The binder covers a patch of a Bradyrhizobium DUF6894 domain-containing protein where an acidic loop runs beside a helix bearing both charged and hydrophobic side chains.

Target: MPRYFFNIHSAEPSTDDTGEDLPDDEAAWHDATVFAAEVLKDIDGRFRPGQEWSLEVTDEAGKLIFCINIRGAPRAERADRQKEEGRFT

Starting minibinder, 94 residues: SPTFEELLVRFLVEQGLSRATARFFAQLLEQFAKQDEEFGKKLEELFKALQRGASAKEIINIAIDFAELIIEKEGLENSINVRALLGFLKRARQ

Predicted complex (target, then binder):
């Protein structure tokens, strides 16, 4: 089975030195989505606007297979006012 | 003999975490333990409890104490992922 490595890029980075044997990329993608969801649920709102949390999944050769990027971005203040004028009733 | 990572992953999966998340949290604790003697002692305590097959309640309480120590010494900005682990552990303890 191919081995996949799950690396975290955040204010608290983490490198996966062990990896996990999974049947294929689809299994790795499923695990990555569950992983991201579980971590985000338990941060309990400590993930502040402007911060990024990224999960990069690589193979044994270090080739990037996919990544999940989560970024809290503030709503643009000027865009909000312009849209509000044209959209809200 | 099983490693710390293998034993803690097995335990966390039993408590309902996905295997990928359990591996992440185990490696996270190991990374902190390499950087600080007090964290190293907490990791050793947790590892010994896992090796002897301590109760889930005992293991969870030791892990909570370890996570709380990390958060206290490192601060909230440098422990966001440890805070996620703490949240899970407190729910598992219920």

Every structure and outcome here is computed, and none has been checked by experiment. Each design makes swaps in the best binder so far, the working design, and is compared with it.

## Design 1: N81R

The binder's Asn81, in helix 5, hydrogen-bonds to the target's Ser10, Glu12 and Trp53. Would you expect N81R to help engagement?

Prediction: No, it should hinder it. No reliable bound arrangement emerges. Arginine is probably too long for this site.

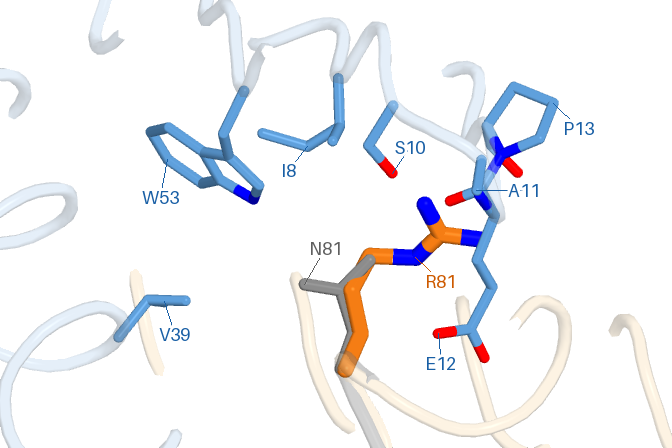
N81R, overlaid on the earlier pose, near the target's Ser10, Glu12 and Trp53 (old side chain gray, new orange, target blue). The close-ups each come from a single predicted structure, whose polar contacts are dashed; the text follows the consensus of the predictions, so the two can differ.

## Design 2: R23Q/E77A

The binder's Arg23, in helix 2, forms salt bridges with the target's Asp16 and Glu20; its loop residue Glu77 only grazes the target's Ala11. Is R23Q/E77A better, worse or the same?

Prediction: About the same, so neither swap stays. Gln23 loses the bridges but still bonds to the target's Gly19 backbone. New contacts, including the binder's Gln27 with the target's Thr18, may compensate.

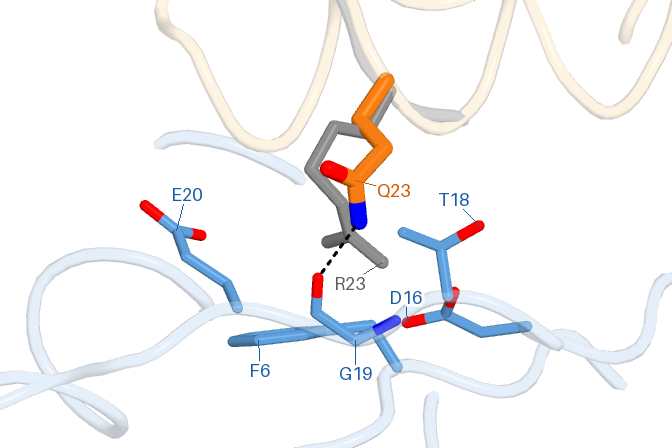
R23Q near the target's Asp16, Gly19 and Glu20.

## Design 3: E5L/R83M

The binder's Glu5, in helix 1, hydrogen-bonds to the target's Thr18, while its Arg83, in helix 5, lies against the target's Arg46. Is binding better after E5L/R83M?

Prediction: Yes, far better, and both swaps enter the working design. Leu5 hardly reaches Thr18, and Met83 rests on Arg46 without a competing positive charge. Relieving that repulsion is a plausible reason, though neither swap is tested alone.

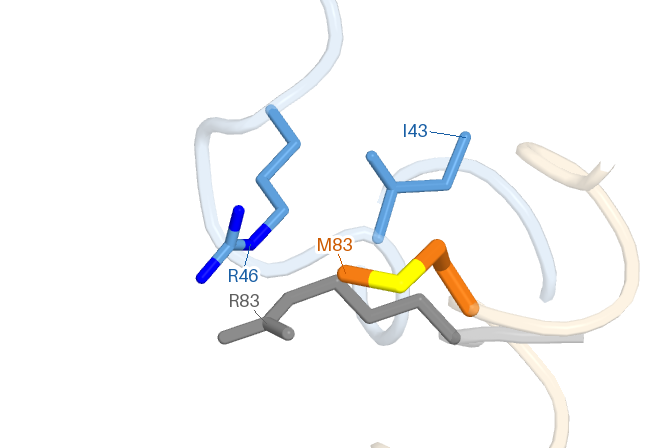
R83M beside the target's Ile43 and Arg46.

## Design 4: A20M/R23Y

In binder helix 2, Ala20 brushes the target's Asp31 and Phe35, and Arg23 grips the acidic loop. Should A20M/R23Y help?

Prediction: No, it should hinder engagement greatly. The binder has no dependable placement. Added bulk or lost salt bridges could be responsible; the pair hides which.

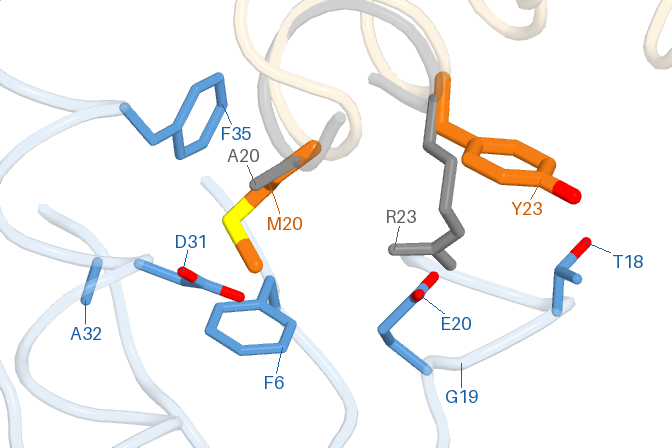
A20M/R23Y near the target's Glu20, Asp31 and Phe35.

## Design 5: S79A

The binder's loop residue Ser79 makes only glancing contact with the target's Glu12. Is S79A better, worse or the same?

Prediction: Far worse. Ala79 grazes Glu12 just as serine does, so the contacts leave the drop unexplained.

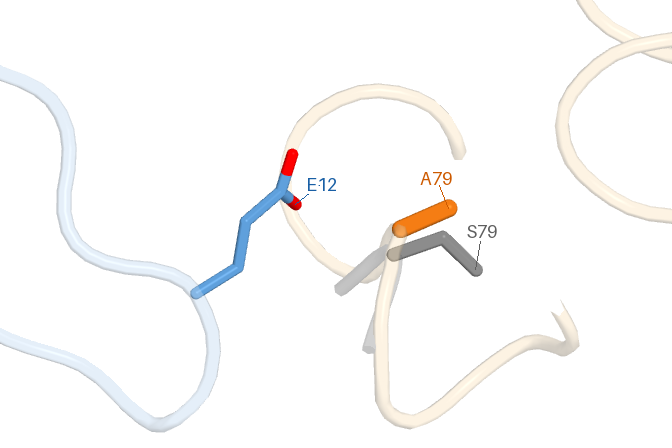
S79A beside the target's Glu12.

## Design 6: N81D

The binder's Asn81 now bonds to the target's Ser10, Trp53 and Glu12 backbone. Does N81D improve binding?

Prediction: No, it is worse. Asp81 keeps the first two bonds but loses the third, and the binder's Gln31 releases the target's Ser14 and Thr15. Aspartate lacks asparagine's hydrogen-bond donor and brings negative charge to an acidic loop; both probably matter.

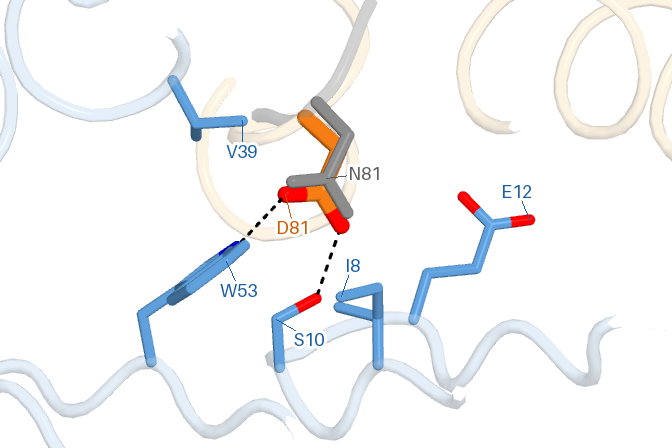
N81D among the target's Ser10, Glu12 and Trp53.

## Design 7: R23N/N81V

The binder's Arg23 and Asn81 hold different stretches of that target loop, around Glu20 and Glu12 respectively. Would you expect R23N/N81V to help?

Prediction: No, it should hurt badly. No convincing complex emerges. Asparagine cannot form salt bridges and valine's side chain cannot hydrogen-bond, so both holds may weaken together.

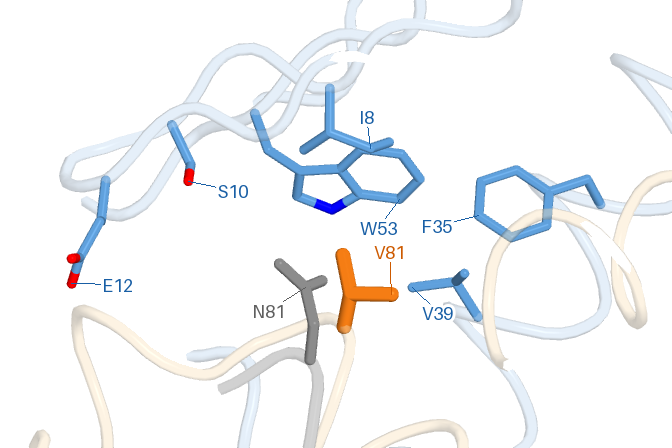
N81V near the target's Ser10, Glu12 and Trp53.

## Design 8: T21R/A84Q

The binder's Thr21, in helix 2, touches the target's Phe35 and bonds to Glu38. Its Ala84, in helix 5, sits against the target's Val39, Asp42 and Ile43. Is T21R/A84Q better, worse or the same?

Prediction: Far worse. The binder's position becomes uncertain. Either larger side chain could crowd the target helix.

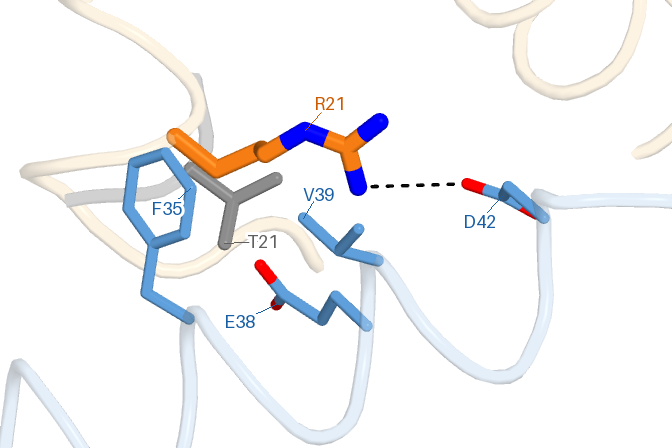
T21R near the target's Phe35 and Glu38.

## Design 9: I80S

The binder's Ile80, in helix 5, leans on the target's Ile43. Is binding better after I80S?

Prediction: No, worse. Ser80 hydrogen-bonds to the target's Glu12 instead, and the binder's Asn81 loses the target's Trp53. The polar gain apparently cannot repay the lost hydrophobic packing.

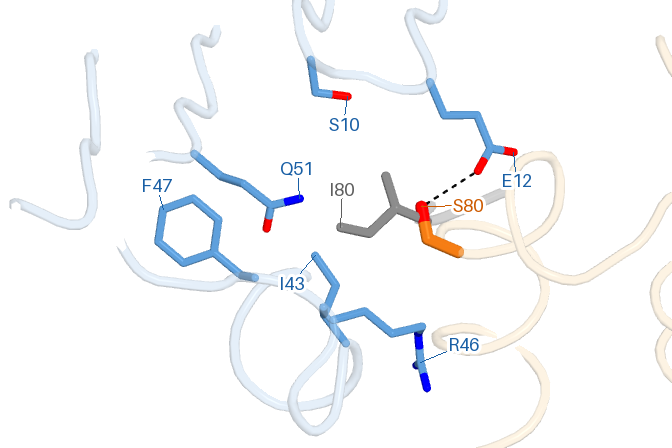
I80S near the target's Glu12 and Ile43.

## Design 10: L17K

The binder's Leu17, in the loop before helix 2, scarcely meets the target's Glu38. Would you expect L17K to help?

Prediction: Yes, it should, and it joins the working design. Lys17 forms a salt bridge with the target's Asp42, probably putting an underused position to work on an acidic surface.

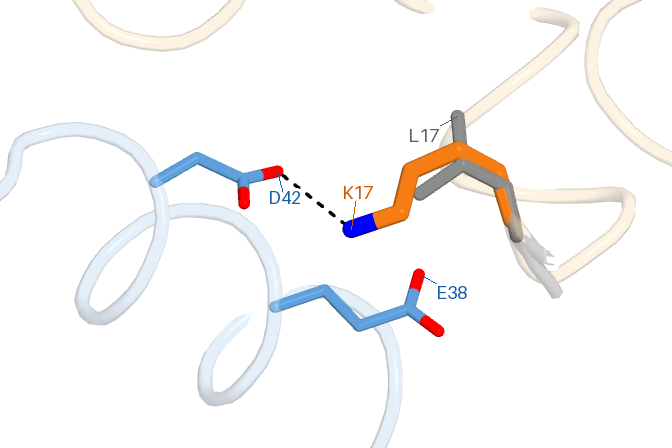
L17K near the target's Glu38 and Asp42.

## Design 11: A20P

The binder's Ala20, early in helix 2, now rests on the target's Phe35. Is A20P better, worse or the same?

Prediction: Better, so it is carried forward. Pro20 touches the target's Asp31 as well as Phe35, and the binder's Ile80 gains the target's Gln51 and Trp53. Proline is tolerated in a helix's first turn, and its compact ring may seat the binder more snugly.

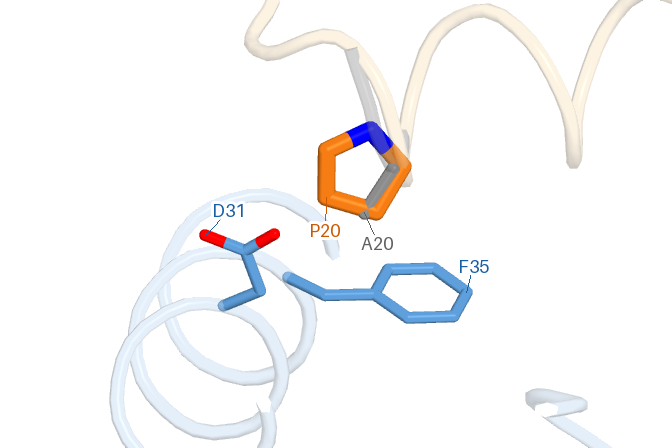
A20P beside the target's Asp31 and Phe35.

## Design 12: Q27I

The binder's Gln27, in helix 2, hydrogen-bonds to the target's Asp16 and Asp17 backbone. Does binding improve with Q27I?

Prediction: No, it is far worse. Ile27 merely touches Asp16, and the binder's Arg23 loses its bond to the target's Thr18. This polar stretch seems to need a hydrogen-bonding partner.

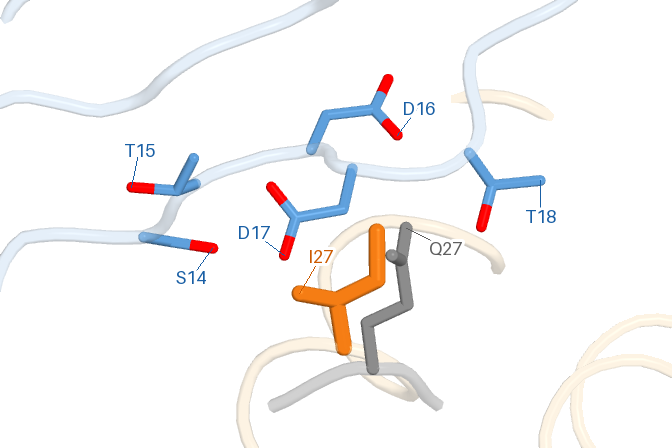
Q27I near the target's Asp16, Asp17 and Thr18.

## Design 13: F32Y

The binder's Phe32, in helix 2, lies against the target's Glu12. Should F32Y help engagement?

Prediction: No, it should hinder it. Tyr32 adds a hydrogen bond to Glu12, but the binder's Ile80 leaves the target's Gln51 and Trp53. That shift may cost more than the bond earns.

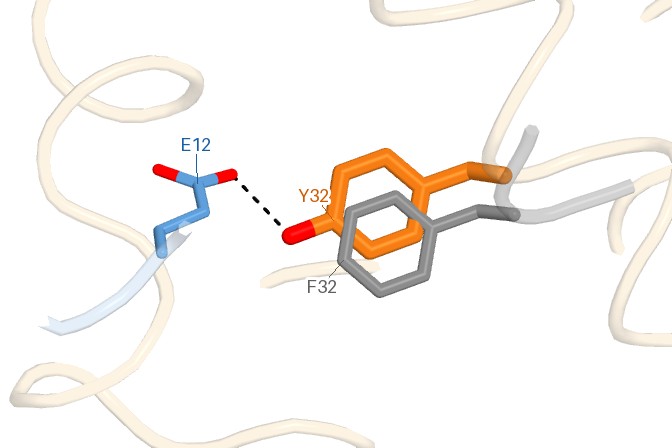
F32Y beside the target's Glu12.

## Design 14: I80R

The binder's Ile80 now nestles among the target's Ile43, Phe47, Gln51 and Trp53. Is I80R better, worse or the same?

Prediction: Far worse. Arg80 abandons that cluster for the target's Glu12. A long, charged side chain probably suits the largely hydrophobic site poorly.

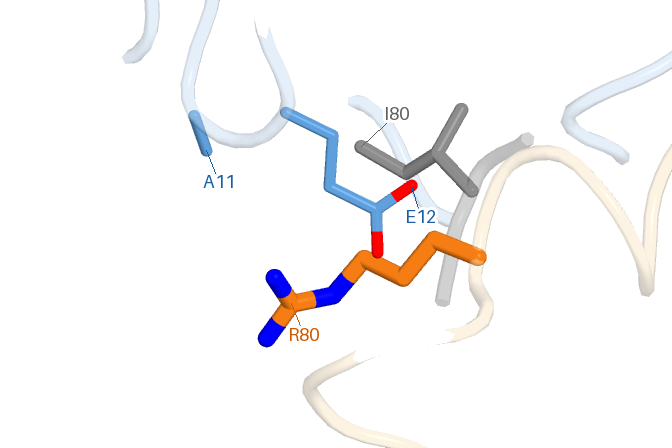
I80R near the target's Ala11 and Glu12, with the old binder overlaid on the new pose.

## Design 15: P20K

The binder's Pro20 sits on the target's Asp31 and Phe35. Is binding better after P20K?

Prediction: No, far worse. Lys20 forms salt bridges with the target's Glu20 and Asp31, yet the binder's Arg23 loses the target's Thr18 and Gly19. A long side chain here may disturb its neighbors, which would also fit A20M/R23Y.

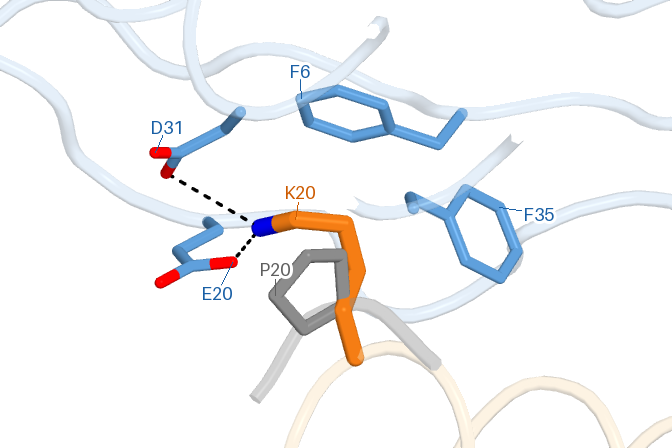
P20K among the target's Phe6, Glu20, Asp31 and Phe35.

## Design 16: I80T/R91Q

In binder helix 5, Ile80 fills the target's hydrophobic cluster and Arg91 forms a salt bridge with the target's Asp42. Would you expect I80T/R91Q to help?

Prediction: No, it should hinder engagement. Thr80 keeps the target's Ile43 and bonds to Glu12 but loses Phe47, Gln51 and Trp53, while Gln91 finds no lasting partner. Either loss could explain the result.

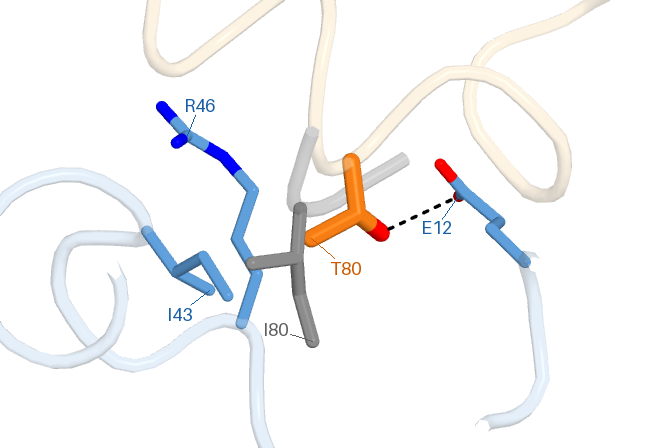
I80T near the target's Glu12, Ile43 and Arg46, with the old binder overlaid on the new pose.

## What the target wants

The best overall is design 11, carrying E5L/L17K/A20P/R83M. It is predicted to bind far better than the start, with a confidently modelled interface.

Final sequence: SPTFLELLVRFLVEQGKSRPTARFFAQLLEQFAKQDEEFGKKLEELFKALQRGASAKEIINIAIDFAELIIEKEGLENSINVMALLGFLKRARQ

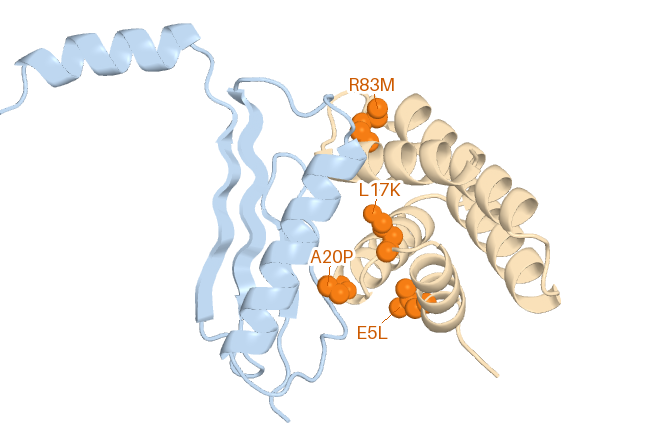
The final complex, target pale blue and binder pale orange, with side chains changed from the start as orange spheres.

Along the target's acidic loop, the predictions favor hydrogen-bonding amides on the binder, Gln27 and Asn81. The binder's Arg23 supplies salt bridges there, though glutamine serves about as well alongside E77A.

Around the target helix, they favor a hydrophobic binder residue at 80, a compact proline at 20 and a lysine at 17, which joins Arg91 in pairing with the target's Asp42. On evidence from paired swaps only, they also favor small binder residues at 21 and 84 and an uncharged one at 83, facing the target's Arg46.

They argue against long side chains at binder positions 20 and 81, charge at 80 or 81, and replacing Ser79 with alanine. Above all, they discourage buying a new hydrogen bond or salt bridge at the expense of packing that is already in place.